Client: A lone phenylalanine stands out in this site on a HEAT repeat domain-containing protein from Nocardia cyriacigeorgica.
The target is: MSIGNSKLLEIIQNLTSDDPDTRDDACGTVTDLVQSFDSHETTMISSTLATLAAGETNKRLRESELHALVELGDSPHFDPQFVGPLNEIDRSTLVGSEIEYFEYFDAEYFNHE
The starting minibinder is: MTKEEEREMLKSIADRIIERLKDNPARVRDLLRRLLAVVAESGNPEAVEEVGVDLIAKLRRLARRQRER

Co-folded model of the target and the binder:
Amino acid sequence: MSIGNSKLLEIIQNLTSDDPDTRDDACGTVTDLVQSFDSHETTMISSTLATLAAGETNKRLRESELHALVELGDSPHFDPQFVGPLNEIDRSTLVGSEIEYFEYFDAEYFNHE
Amino acid sequence: MTKEEEREMLKSIADRIIERLKDNPARVRDLLRRLLAVVAESGNPEAVEEVGVDLIAKLRRLARRQRER
Repeated sequence: MSIGNSKLLEIIQNLTSDDPDTRDDACGTVTDLVQSFDSHETTMISSTLATLAAGETNKRLRESELHALVELGDSPHFDPQFVGPLNEIDRSTLVGSEIEYFEYFDAEYFNHE
Repeated sequence: MTKEEEREMLKSIADRIIERLKDNPARVRDLLRRLLAVVAESGNPEAVEEVGVDLIAKLRRLARRQRER
């Protein structure tokens, strides 16, 4: 299944918007459409979200970005090698729901000690 | 989407990625490479080539500024 390049580029454009409300709406669109993404779309969107979350200064937006990533993590197309930027997040800055979202990835994919 | 519309959208996305992530040029390069690959797969390699040449120059400037800090 696939949403097609036009929709994919629209989603990426909105995820990278300067307007935080547009970015938040795009995160919601991702969660709504996870089942429709193919492998390439899942990889592109999850890479984008992980990179954005790693540098996100707006706490409400980071929560939304991490939530969308957790939803993508349930996809059969999800590949944890593409969300490595999450390891750049200072864990002491995680608040509220972010802690649970990040622990999902840390337990499943990043904790190789 | 027309080829011209796709080129403009790709350029806009690339500029936003560079601006938002300029502190990490390796991540910018990785993300843009993936984006360009998706567009090339859709059959618009001309947009990829045109935008890619411009992005290489921008990424080189970004890498130089990082080293000067």
How do they meet?

Consultant: All structures and outcomes here are computed, not measured, with each effect judged by comparing modelled interfaces. The binder's first helix lies along target L9, I12, Q13 and T16. Its second covers target M44, S47 and T48 and reaches that phenylalanine, F82. This design is our initial template, and any mutant that scores above the template replaces it.

Client: What does R16K do in the binder's first helix?

Consultant: It scores about level with the template, which stays. Lysine keeps arginine's contact with target T16 and adds a salt bridge to target D18, with no clear net benefit.

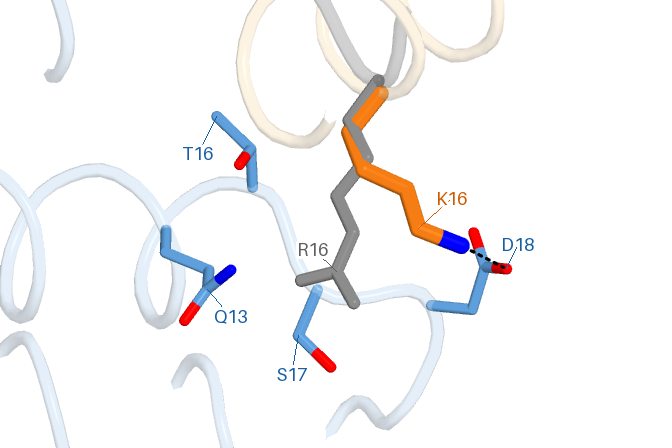
R16K near target Q13, T16 and D18, with the old side chain gray, the new one orange and target residues blue. These views use one predicted model apiece and draw its polar contacts as dashes; the text counts only contacts that most of the models share.

Client: And R16L?

Consultant: That mutation is predicted to impair binding severely. The mutant has no reliable placement on the target. Since lysine is tolerated, the position probably needs a long, positively charged side chain.

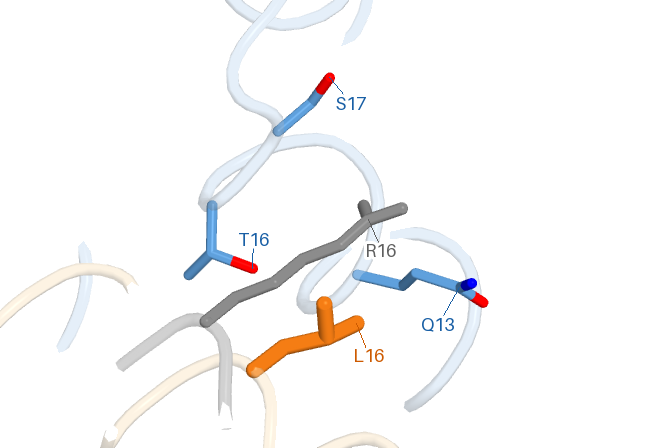
R16L beside target Q13, T16 and S17.

Client: What about R34E, in the second helix?

Consultant: The calculation disfavors it. Arginine hydrogen-bonds to target S47 and rests against F82, whereas the glutamate mutant docks uncertainly. A shorter, negative side chain may suit this acidic target poorly.

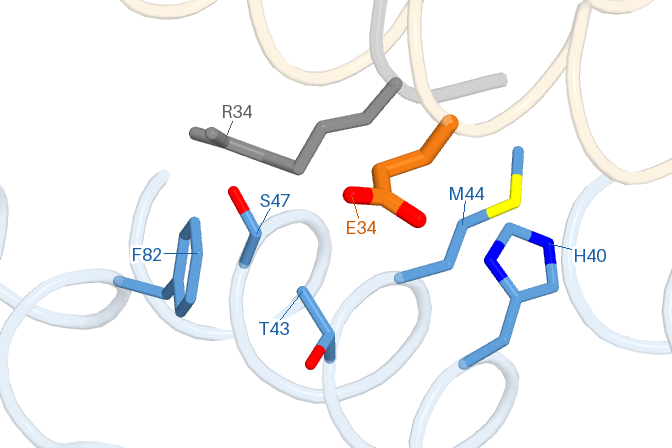
R34E with target M44, S47 and F82.

Client: How does R20L+R27I fare?

Consultant: It scores far below the template. Binder R20 forms a salt bridge with target D18, and binder R27 with target E88. Hydrophobic replacements can form neither, which may explain why no dependable complex emerges, though the mutations cannot be judged separately.

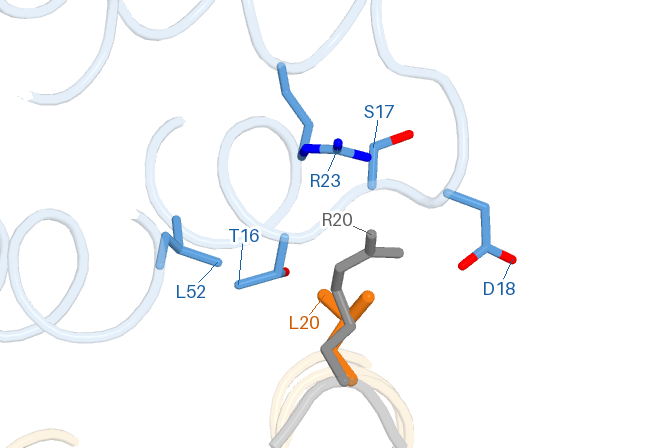
R20L near target T16, D18 and R23.

Client: And N24S, in the loop between those helices?

Consultant: It is expected to help, and becomes the template. Asparagine and serine both only graze target E88, so the contacts do not explain the gain.

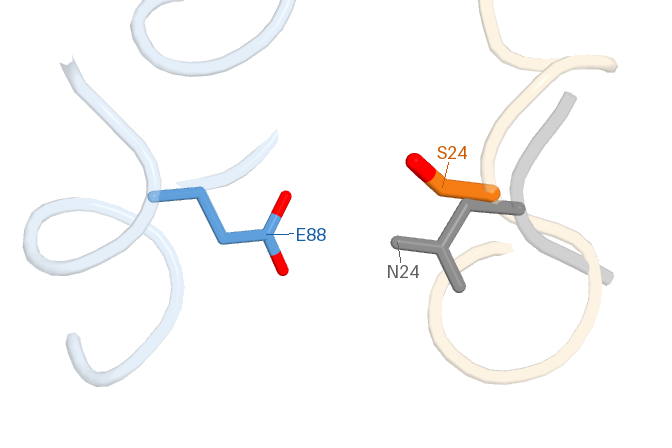
N24S next to target E88.

Client: What happens with R29A?

Consultant: This mutant is far inferior by the score. Neither residue makes lasting contact with the target. Arginine might support the binder's own fold, but the interface offers no explanation.

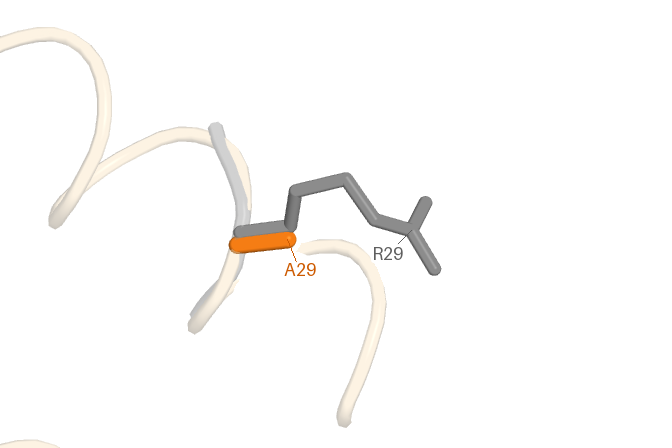
R29A, with no target residue close enough to draw.

Client: How about R20Y+L21D?

Consultant: The calculation strongly disfavors the pair. In this template, binder R20 pairs with target E56, and binder L21 lies against target T51 and L52. The mutant has no trustworthy pose. Removing a positive charge and putting a carboxylate against a leucine could each contribute.

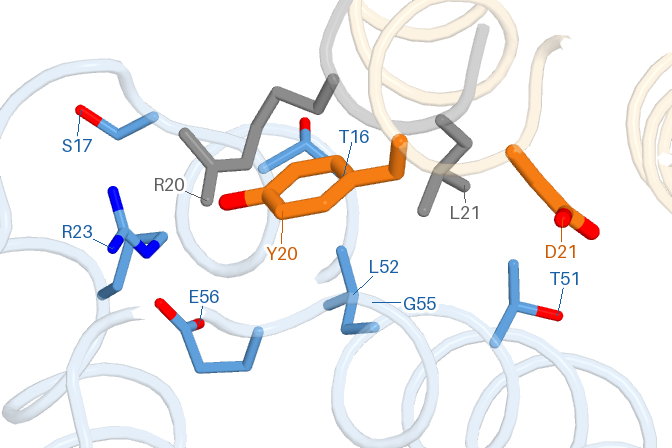
R20Y+L21D near target T16, R23, T51, L52 and E56.

Client: And M9I+L31Q?

Consultant: Together they are expected to hurt badly. Binder M9 sits against target L9 and Q13, while binder L31 nestles among target M44, S47, T48 and T51. With branched isoleucine and polar glutamine, the docking becomes uncertain. Either may spoil the nonpolar packing.

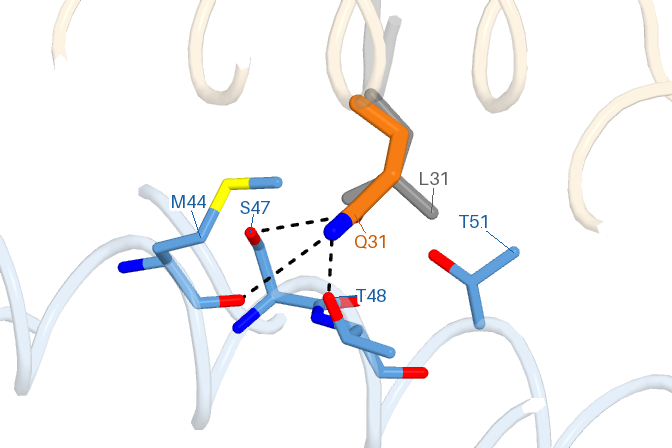
L31Q among target M44, S47, T48 and T51.

Client: What does L21R+V38Y give?

Consultant: It is predicted to improve binding, and takes over as the template. Binder R21 gives up leucine's contact with target L52, but hydrogen-bonds to the backbone of T51, touches G55 and forms a salt bridge with E88. Where valine meets only target H40, binder Y38 also reaches L8 and M44 and hydrogen-bonds to N5. Both larger side chains combine packing with a polar tip, though neither can be credited alone.

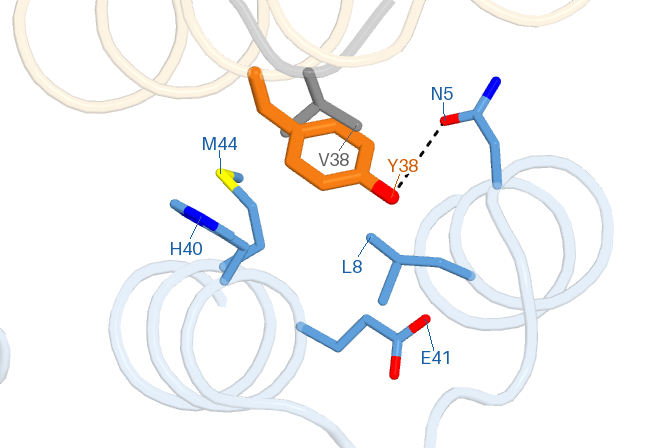
V38Y with target N5, L8, H40 and M44.

Client: And R69Q, at the binder's C-terminus?

Consultant: It scores above the template and is carried forward. Neither side chain holds on to the target. Elsewhere, binder L10 and Y38 gain contact with target L9, while binder S12 loses a hydrogen bond to target Q13 and binder L35 leaves target M44. These distant shifts do not clearly explain the result.

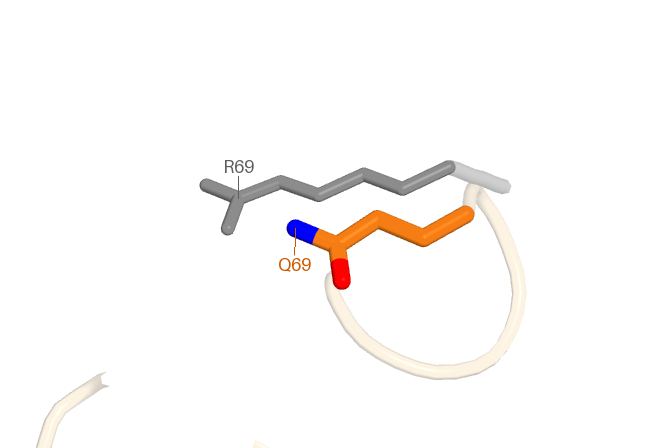
R69Q, with the old binder laid onto the new pose and no target residue close enough to draw.

Client: What about E6A+R27K?

Consultant: The mutant is inferior by the score. Alanine loses binder E6's packing against target L9, while lysine preserves the contact with target P85 and the salt bridge to E88. That points tentatively to the shortened side chain at position 6, although lysine may contribute.

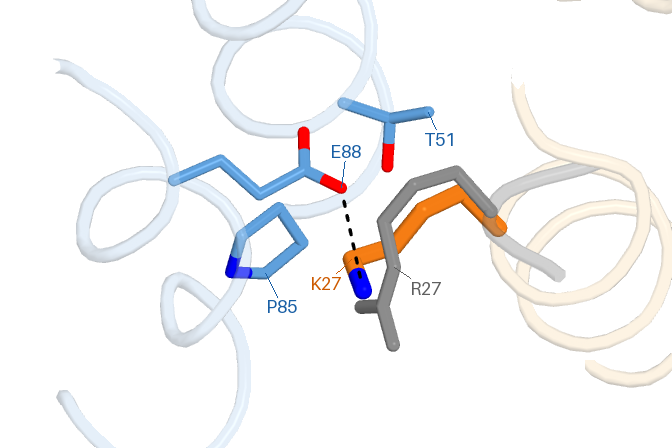
R27K near target T51, P85 and E88.

Client: How does R27Q+R34L compare?

Consultant: It scores below the template. Glutamine trades the salt bridge with target E88 for a hydrogen bond. Leucine keeps binder R34's current contacts with target T43 and M44 but no longer reaches F82. Either loss could matter.

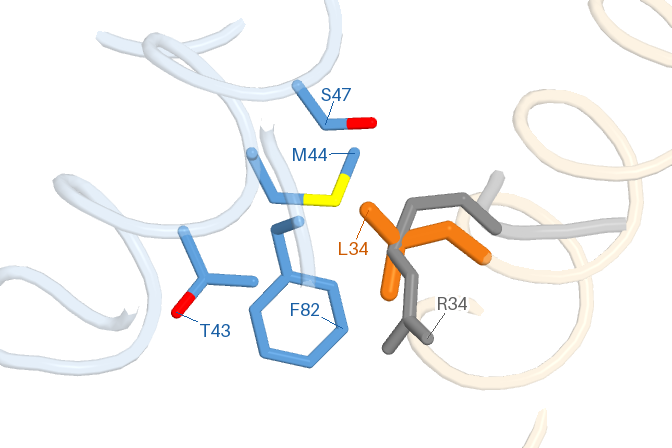
R34L with target T43, M44 and F82.

Client: And I17V+R27Q?

Consultant: That combination is predicted to impair binding. Position 17 only brushes target T16 with either residue, and glutamine again forms a hydrogen bond to E88 in place of the salt bridge. The lost charge is a plausible common cause, but R27Q never appears alone.

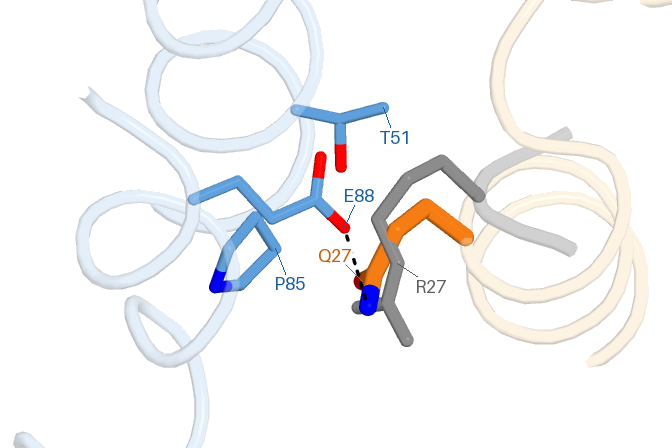
R27Q near target T51, P85 and E88.

Client: What does E41I do, in the second helix?

Consultant: It is expected to hurt. Glutamate makes marginal contact with target H40, and isoleucine has no steady partner. Binder L10 and Y38 also lose contact with target L9, but other contacts form, leaving the cause unclear.

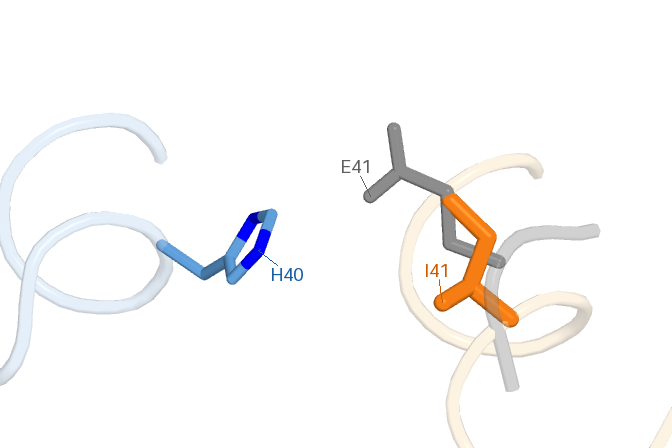
E41I beside target H40.

Client: And R16Q?

Consultant: It is strongly disfavored by the calculation. In this template, arginine lies against target Q13 and T16 and hydrogen-bonds to the Q13 backbone. The glutamine mutant has no reliable pose. Taken with the lysine and leucine results, this suggests that polarity alone is insufficient, and that positive charge and reach matter.

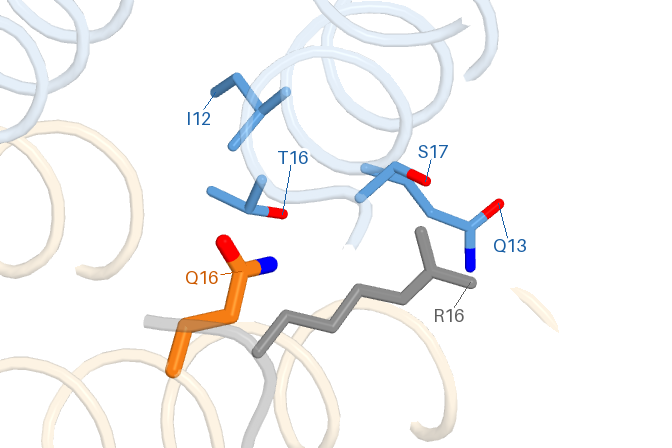
R16Q near target I12, Q13 and T16, with the mutant laid onto the earlier design's pose.

Client: What about R21E+L31M?

Consultant: It scores far below the template, and its docking is uncertain. Glutamate cannot donate arginine's hydrogen bond to the target T51 backbone, and it brings negative charge toward an acidic surface. Methionine may also fit less well than leucine against target S47, T48 and T51. Their effects cannot be separated.

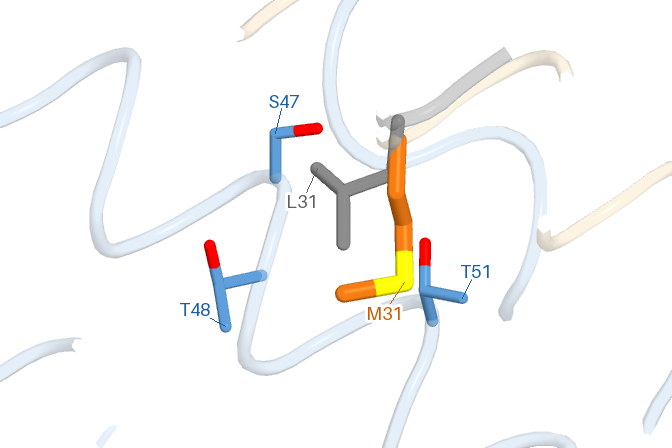
L31M against target S47, T48 and T51.

Client: Which design is best overall?

Consultant: The template carrying L21R+N24S+V38Y+R69Q. It scores far above the start, and its interface is confidently predicted.
Its sequence is: MTKEEEREMLKSIADRIIERRKDSPARVRDLLRRLLAYVAESGNPEAVEEVGVDLIAKLRRLARRQREQ

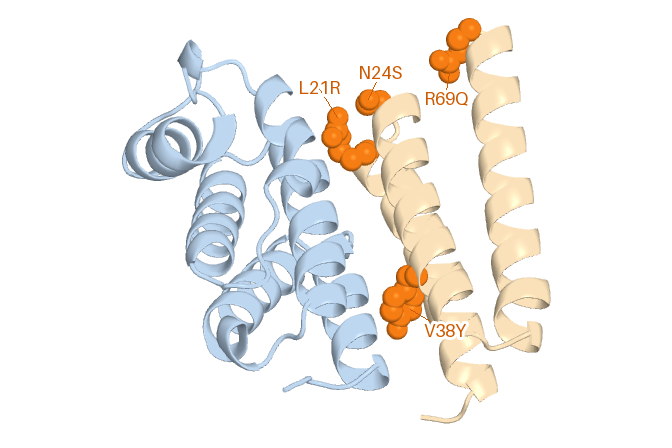
The whole final complex, with the target pale blue, the binder pale orange and side chains that differ from the start as orange spheres.

Client: So what does this target want from a binder?

Consultant: The predictions favor nonpolar packing flanked by long, positive side chains. Binder M9, L10 and I13 cover the patch around target L9, with E6 alongside, and binder L31 fits against target S47, T48 and T51. Binder position 16 favors arginine or lysine near target Q13 and T16, and position 34 favors arginine reaching target F82. Evidence from paired mutations supports arginine at 20, a positive charge at 27 facing target E88, and R21 together with Y38, which hydrogen-bond to the target T51 backbone and N5 respectively.

The calculation also prefers binder S24, R29, E41 and Q69, although their contacts do not show why. On these predictions, avoid leucine or glutamine at 16, glutamate at 34, alanine at 29 and isoleucine at 41. More tentatively, avoid acids at 21, neutral residues at 20 or 27, and replacing L31.